The surface that the binder covered on this GINS subunit domain-containing protein from Nitrososphaerota was formed by helices, a short strand and the adjoining loops. Tryptophan, tyrosine and aliphatic side chains lay there among glutamates and lysines. The binder was a 68-residue minibinder with two helices and a lysine-rich leading loop.

Target sequence: MTFGKENSISSLMNELQVESELSLVKVIALDDIEETEIGGFKIEYKEAESKFDVPRWVAYILVDKNLVKLADIGIELDVINSIANEKMLGVHKLSELKPDIYKKINFLLKNLRSKLDNDREKSFEYEKISTSVYDLINIRISKIISLASLPFPPDDIQKLITPEEYLLYDIVRLNIQDWRKSMIGEEQ

Starting binder: MSSSKNKKKKLNSSPELDKLYKELKKVKEEAQKIKKSIKDEESKKEYKEKQQELYDIMQKIIKVLKAQ

Folding the sequences together gives this model.
Amino acid sequence: MTFGKENSISSLMNELQVESELSLVKVIALDDIEETEIGGFKIEYKEAESKFDVPRWVAYILVDKNLVKLADIGIELDVINSIANEKMLGVHKLSELKPDIYKKINFLLKNLRSKLDNDREKSFEYEKISTSVYDLINIRISKIISLASLPFPPDDIQKLITPEEYLLYDIVRLNIQDWRKSMIGEEQ
Amino acid sequence: MSSSKNKKKKLNSSPELDKLYKELKKVKEEAQKIKKSIKDEESKKEYKEKQQELYDIMQKIIKVLKAQ
């Protein structure tokens, strides 16, 4: 088995991350934005409150500079509701997460981390959200591992788990299958 | 240098950013060309390597812009 660094979750997650960074997200101008260019992406003049699309990596820079905000707000509420739903369903059922929830969480946490040196109250907000995210992840990991032990994927696995979770599911599932084959003496 | 407004300019342009923007554009165009001609495992690997290169350039640009 050649599960070295090249086949690790972190290596495979980089591909998913690049696709995420290049995807368009909708932002809202906080004030008038003069014509500018970031990484070859031209942004024409935008008046305050205008909605427009930019690549996610560009959005991060614009949010960091306080030029825009994400149009889709409520990330914290989405996380809180997801945790509650997961706990209500018990250990055998998955709630439906919004497919982009982890992308939104990553964006939010990166933005908060970049501002910790400037505002100690942001440190409290970061810790509160980070704790909630760890709670969600831990609940989902347990359920994903249970699902990965099944002999075949459910037909609608993509509806049950996010793209990031599917990567974990698939790696765990394949390793469990290889281990089972090794225990019964099949050549792998 | 006034920081209140930047009319019709790149966000805090510099020679370093200009180089990175050129490199980003080149790698982005190469990646798109490879993506359209993916046929086998070798071309898929080439695409993945270009995507990683693209990501690395984006991270450098972010770092420079945040330092300003």

The binder's second helix ran from the target's Glu15 and Val18, across Trp57, to Tyr60 and Ile61, while its first helix met Ile38, Gly39 and Trp57. All structures and effects on binding were predictions from modelled interfaces, not measurements. Each step altered the parent, the best design up to that point.

The first step changed lysine 9 to aspartate and methionine 58 to glutamate, and the variant ranked far worse, with no reliable pose. Binder Lys9 had made no lasting contact, but Met58 had rested against the target's Glu21, Leu22 and Trp57. Placing a carboxylate beside nonpolar residues and another acid was the likelier cause.

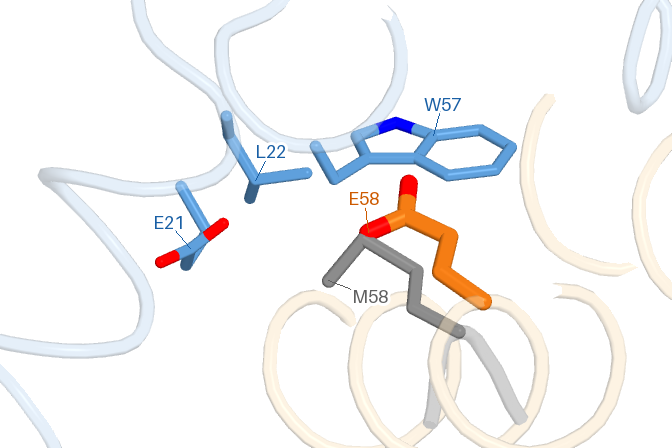
Methionine 58 to glutamate near target Glu21, Leu22 and Trp57, with the old side chain gray, the new one orange and target residues blue. Dashes in these pictures mark polar contacts in a single prediction; the discussion ignores those that don't recur across predictions.

Serine 3 to lysine, lysine 28 to arginine, glutamate 29 to isoleucine and lysine 39 to glycine together also ranked far worse. None of these loop and first-helix residues had steadily touched the target, so the contacts did not explain why the pose became uncertain.

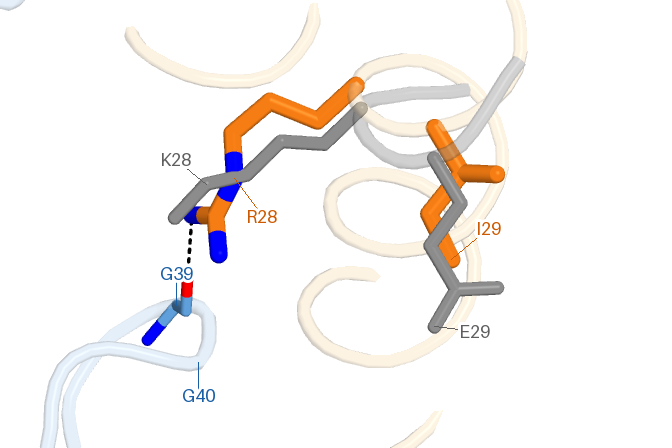
Lysine 28 to arginine and glutamate 29 to isoleucine, with target Gly39 and Gly40.

A second-helix variant combining leucine 54 to glutamate, tyrosine 55 to phenylalanine, isoleucine 62 to leucine and lysine 66 to methionine ranked far below the parent and had no dependable placement. Leu54 had grazed target Leu22, Tyr55 had covered Gln17 and Val18, and Ile62 had fitted against Trp57, Tyr60 and Ile61. Lys66 had hydrogen-bonded to Tyr60. New charge, altered branching or lost polar groups could each have contributed.

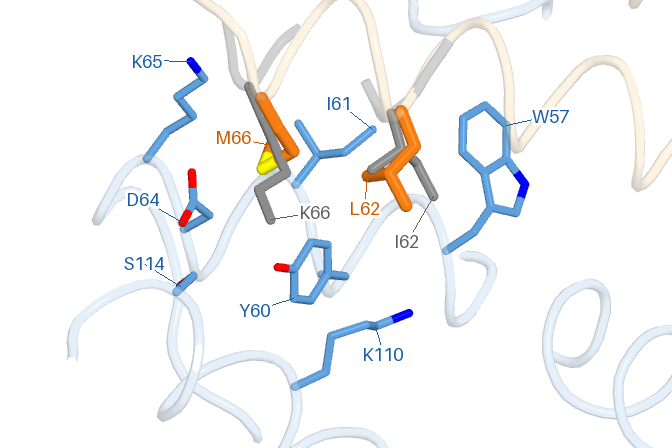
Lysine 66 to methionine and isoleucine 62 to leucine, near target Trp57, Tyr60, Ile61 and Asp64.

With asparagine 6 to histidine and isoleucine 61 to valine, the ranking was essentially unchanged. The loop lost a faint contact with target Glu34, while the binder's Val61 still met Trp57, suggesting that the smaller side chain sufficed there.

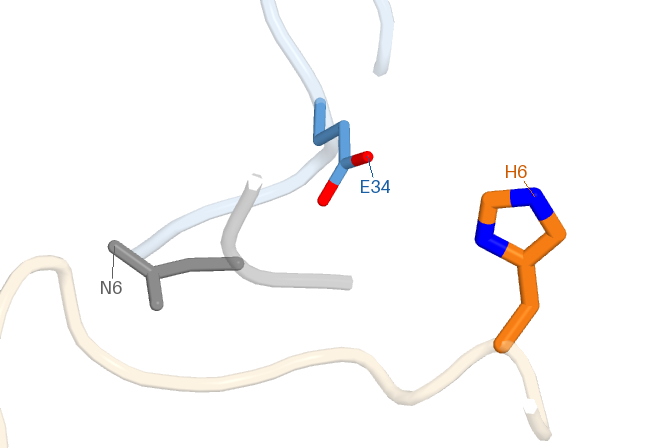
Asparagine 6 to histidine near target Glu34, with the old binder overlaid on the new pose.

Isoleucine 62 to valine, made alone, ranked far worse. Removing a single methylene from the side chain that had spanned target Trp57, Tyr60 and Ile61 left no credible pose. Valine kept the branching and nonpolar character, so this site appeared to need isoleucine's reach as well.

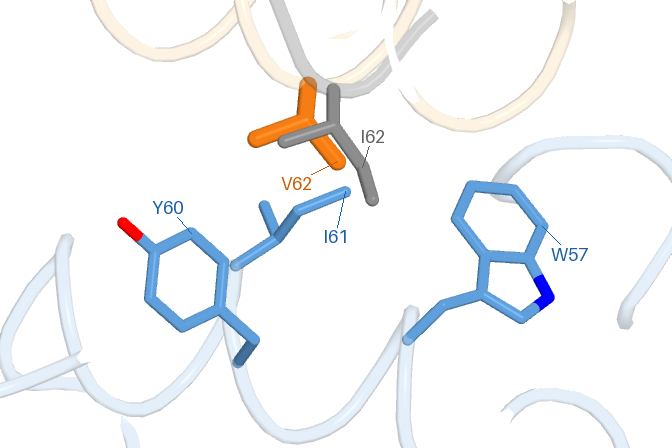
Isoleucine 62 to valine against target Trp57, Tyr60 and Ile61.

The next step, lysine 44 to arginine with glutamine 52 to lysine, ranked better and became the parent. Position 44 had no persistent contact before or after, and position 52 still only brushed target Asn14. Extra positive charge on the second helix may have suited the target's acidic surface, but no new contact accounted for the gain.

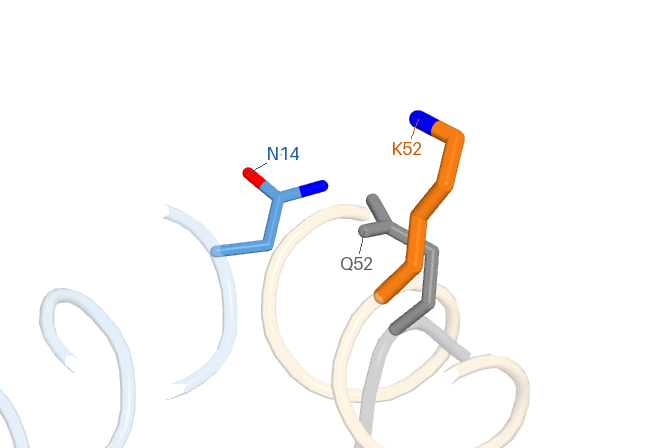
Glutamine 52 to lysine beside target Asn14.

Changing leucine 11 to alanine gave a design that ranked worse. This loop residue lost its light touch on target Thr36, and other contacts shifted. Binder Lys35 and Tyr47 gained polar links to Glu19, but Tyr55 left Gln17, and both Ile62 and Lys66 left Tyr60. A bulkier residue at 11 may have helped to seat the helices indirectly.

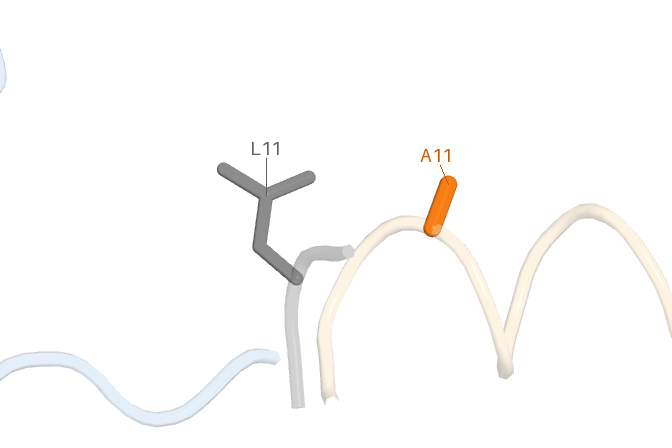
Leucine 11 to alanine, with the old binder overlaid on the new pose and no target residue near enough to draw.

Leucine 11 to isoleucine, tyrosine 21 to tryptophan, lysine 52 to alanine and isoleucine 62 to methionine jointly ranked far worse, leaving the pose unresolved. Leu11 and Lys52 had only skimmed the target, whereas Tyr21 had lain on Ile38 and Gly39. The larger ring there and the unbranched chain at the sensitive position 62 were both suspects.

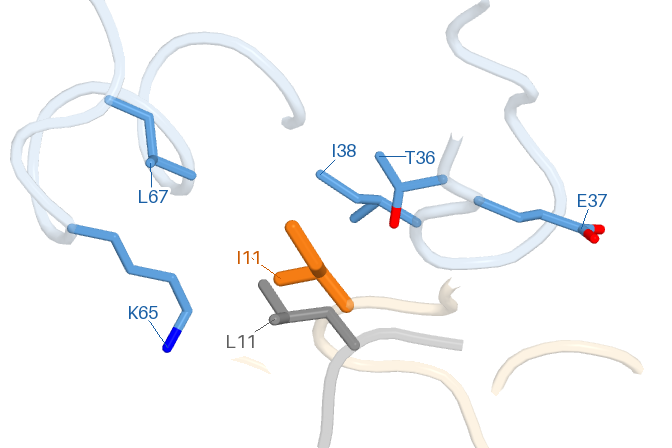
Leucine 11 to isoleucine, with target Thr36, Ile38, Lys65 and Leu67.

Pairing leucine 65 to lysine with lysine 66 to methionine likewise ranked far worse and gave no trustworthy complex. Near the end of the second helix, Leu65 had covered target Ile61, its backbone hydrogen-bonded to target Lys65, while Lys66 had met Tyr60 and Asp64. The new lysine probably suited neither the nonpolar Ile61 nor the like charge nearby.

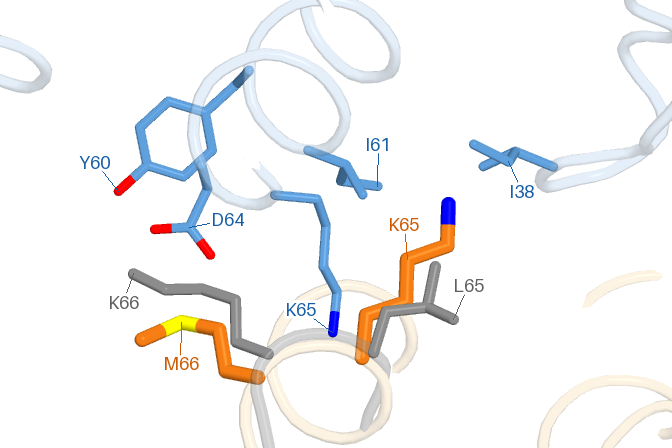
Leucine 65 to lysine and lysine 66 to methionine, overlaid on the earlier pose near target Tyr60, Ile61, Asp64 and Lys65.

When leucine 11 to asparagine accompanied isoleucine 62 to tyrosine, the design ranked far worse and could not be placed with confidence. A bulky ring may have crowded the space isoleucine had filled by target Trp57, Tyr60 and Ile61, although the polar residue near Thr36 could have shared the blame.

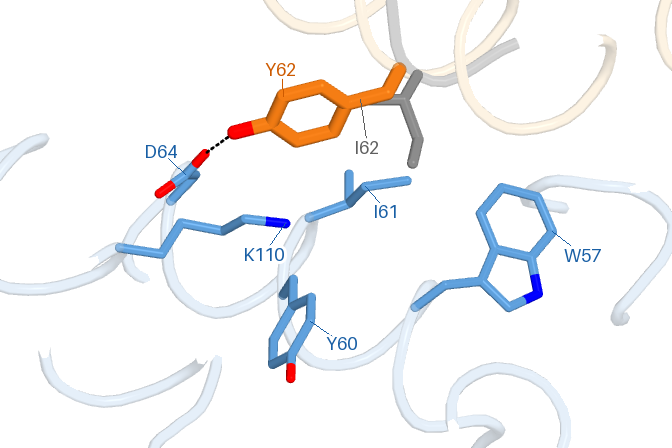
Isoleucine 62 to tyrosine, with target Trp57, Tyr60 and Ile61.

Leucine 11 to lysine plus lysine 52 to leucine ranked far worse too. The original residues had made only glancing contact with target Thr36 and Asn14, respectively, which hardly explained the loss of a defined pose. The result was at least consistent with a preference for nonpolar bulk at 11.

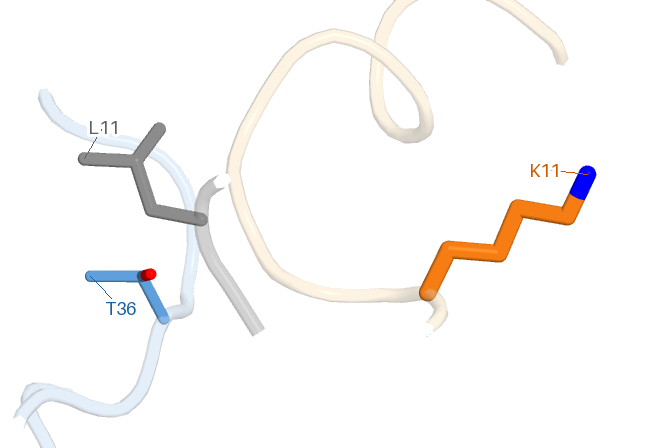
Leucine 11 to lysine, overlaid on the earlier pose near target Thr36.

Tyrosine 21 to arginine and lysine 48 to serine produced a variant that ranked far behind the parent, without a convincing pose. It gave up the ring lying on target Ile38 and Gly39, along with a long basic side chain that had lightly touched Glu6, Ser11, Leu12 and Glu15. Either loss could have mattered.

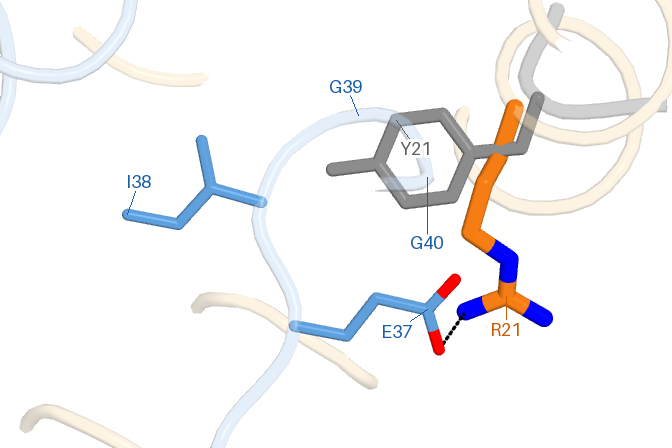
Tyrosine 21 to arginine, with target Glu37, Ile38, Gly39 and Gly40.

A step comprising lysine 8 to leucine, lysine 9 to methionine, leucine 11 to isoleucine and glutamine 51 to isoleucine ranked about level with the parent. Ile11 settled against target Ile38, Lys65 and Leu67, and Ile51 reached Glu15 as well as Val18. However, position 8 lost Glu34, binder Leu24 left Gly39, and Ile62 and Lys66 left Tyr60. Gains and losses apparently cancelled, and the parent was kept.

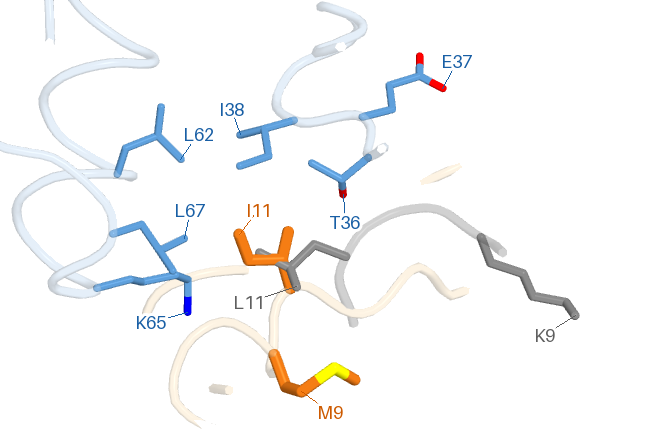
Leucine 11 to isoleucine and lysine 9 to methionine, with target Thr36, Ile38, Lys65 and Leu67.

On its own, leucine 65 to tyrosine ranked better and was carried forward. The ring preserved the packing on target Ile61, and the backbone hydrogen bond to target Lys65 remained. Elsewhere, binder Lys10 gained a hydrogen bond to that lysine's backbone, and Tyr55 reached Glu21. The broader side chain may have steadied this end of the interface.

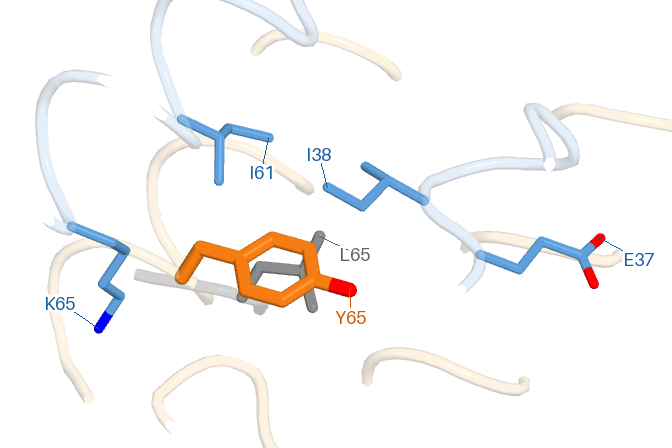
Leucine 65 to tyrosine, with target Ile38, Ile61 and Lys65.

Serine 13 to valine, tyrosine 21 to proline, lysine 25 to tyrosine and methionine 58 to alanine ranked far worse as a group, with no secure pose. Ser13 and Lys25 had lacked stable contacts. More probably, proline disturbed the first helix and removed the ring from target Ile38 and Gly39, while alanine vacated the space by Val18, Glu21 and Trp57.

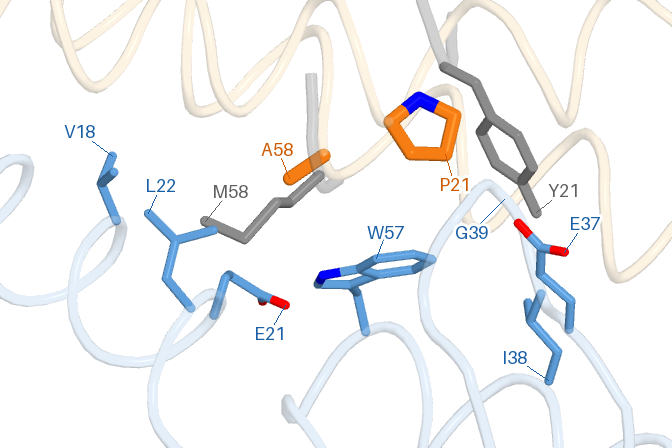
Tyrosine 21 to proline and methionine 58 to alanine, with target Val18, Glu21, Ile38, Gly39 and Trp57.

The combination of lysine 45 to isoleucine, tyrosine 47 to tryptophan, tyrosine 65 to lysine and glutamine 68 to arginine ranked far worse, and its placement was again uncertain. Tyr47 and Gln68 had been marginal contacts, but Lys45 had formed a salt bridge with target Glu6. Losing it, and adding positive charge near target Ile61 and Lys65, were plausible causes.

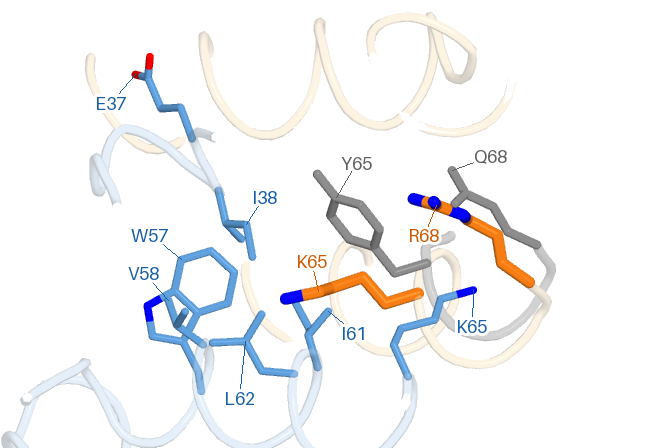
Tyrosine 65 to lysine and glutamine 68 to arginine, overlaid on the earlier pose near target Ile38, Ile61 and Lys65.

After lysine 7 to threonine and lysine 48 to arginine, the design ranked better and replaced the parent. Position 7, formerly just touching target Asp32, now lay against Glu34 and Thr36 and hydrogen-bonded to the Glu34 backbone. Arg48 kept the Glu15 contact, reached Leu12 and made a backbone hydrogen bond to Asn14. Binder Met58 also regained Leu22. Either change might have supplied the benefit.

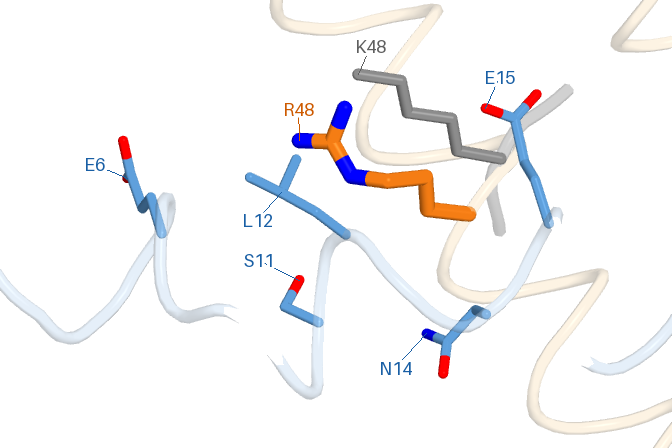
Lysine 48 to arginine, with target Leu12, Asn14 and Glu15.

Lysine 10 to arginine, tyrosine 21 to phenylalanine, glutamine 51 to alanine and lysine 66 to alanine together ranked better and were retained. Phe21 stayed on target Ile38 and Gly39 without tyrosine's hydrogen bond, and Ala51 still met Asn14 and Val18. Arg10 kept its backbone bond to target Lys65 but left Leu67, Ala66 gave up the bond to Tyr60, and Thr7 lost its contacts. These interactions seemed dispensable, though their loss did not explain the improvement.

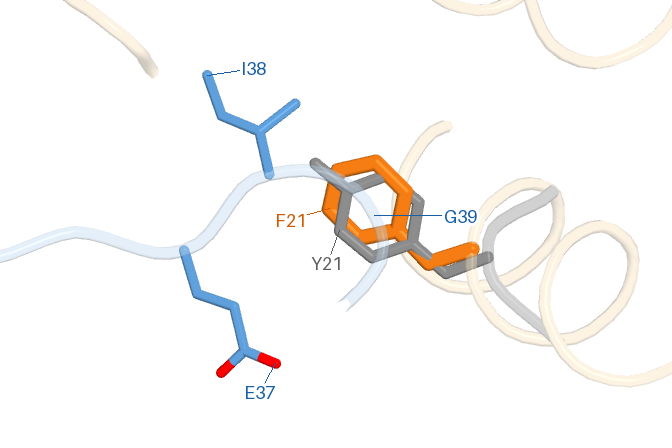
Tyrosine 21 to phenylalanine, with target Glu37, Ile38 and Gly39.

This design was the best overall, ranking far better than the start, with a confidently predicted interface.

Final binder: MSSSKNTKKRLNSSPELDKLFKELKKVKEEAQKIKKSIKDEESRKEYREKAKELYDIMQKIIKVYAAQ

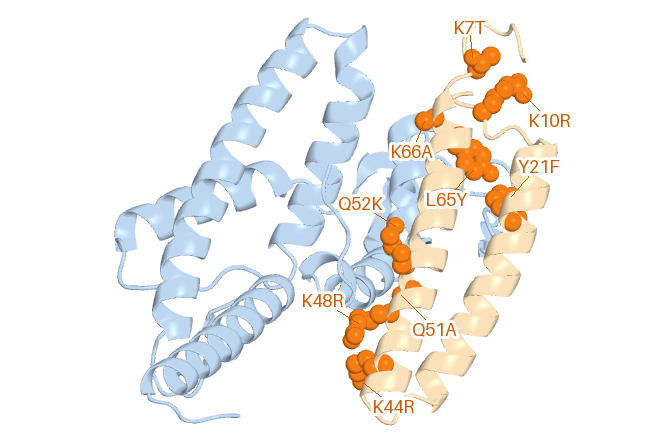
The final complex, with the target pale blue, the binder pale orange and side chains that differ from the start as orange spheres.

The predictions favored a nonpolar core around target Trp57, Tyr60 and Ile61, supplied by binder Leu24, Met58, Ile61 and Ile62. Position 62 was the clearest case for an exact fit, since even valine ranked far worse, whereas 61 tolerated it. Tyrosine outranked leucine at 65, and phenylalanine or tyrosine at 21 suited the target's Ile38 and Gly39. Leucine or isoleucine suited 11, while alanine was enough at 51 and 66.

At the acidic rim, the predictions favored basic side chains, with binder Arg44 and Arg48 at target Glu15 and Lys45 at Glu6. They argued against shortening binder residues 11 or 62. On the weaker evidence of combined changes, they also disfavored other replacements at 62, glutamate or alanine at 58, lysine at 65, and tryptophan, arginine or proline at 21.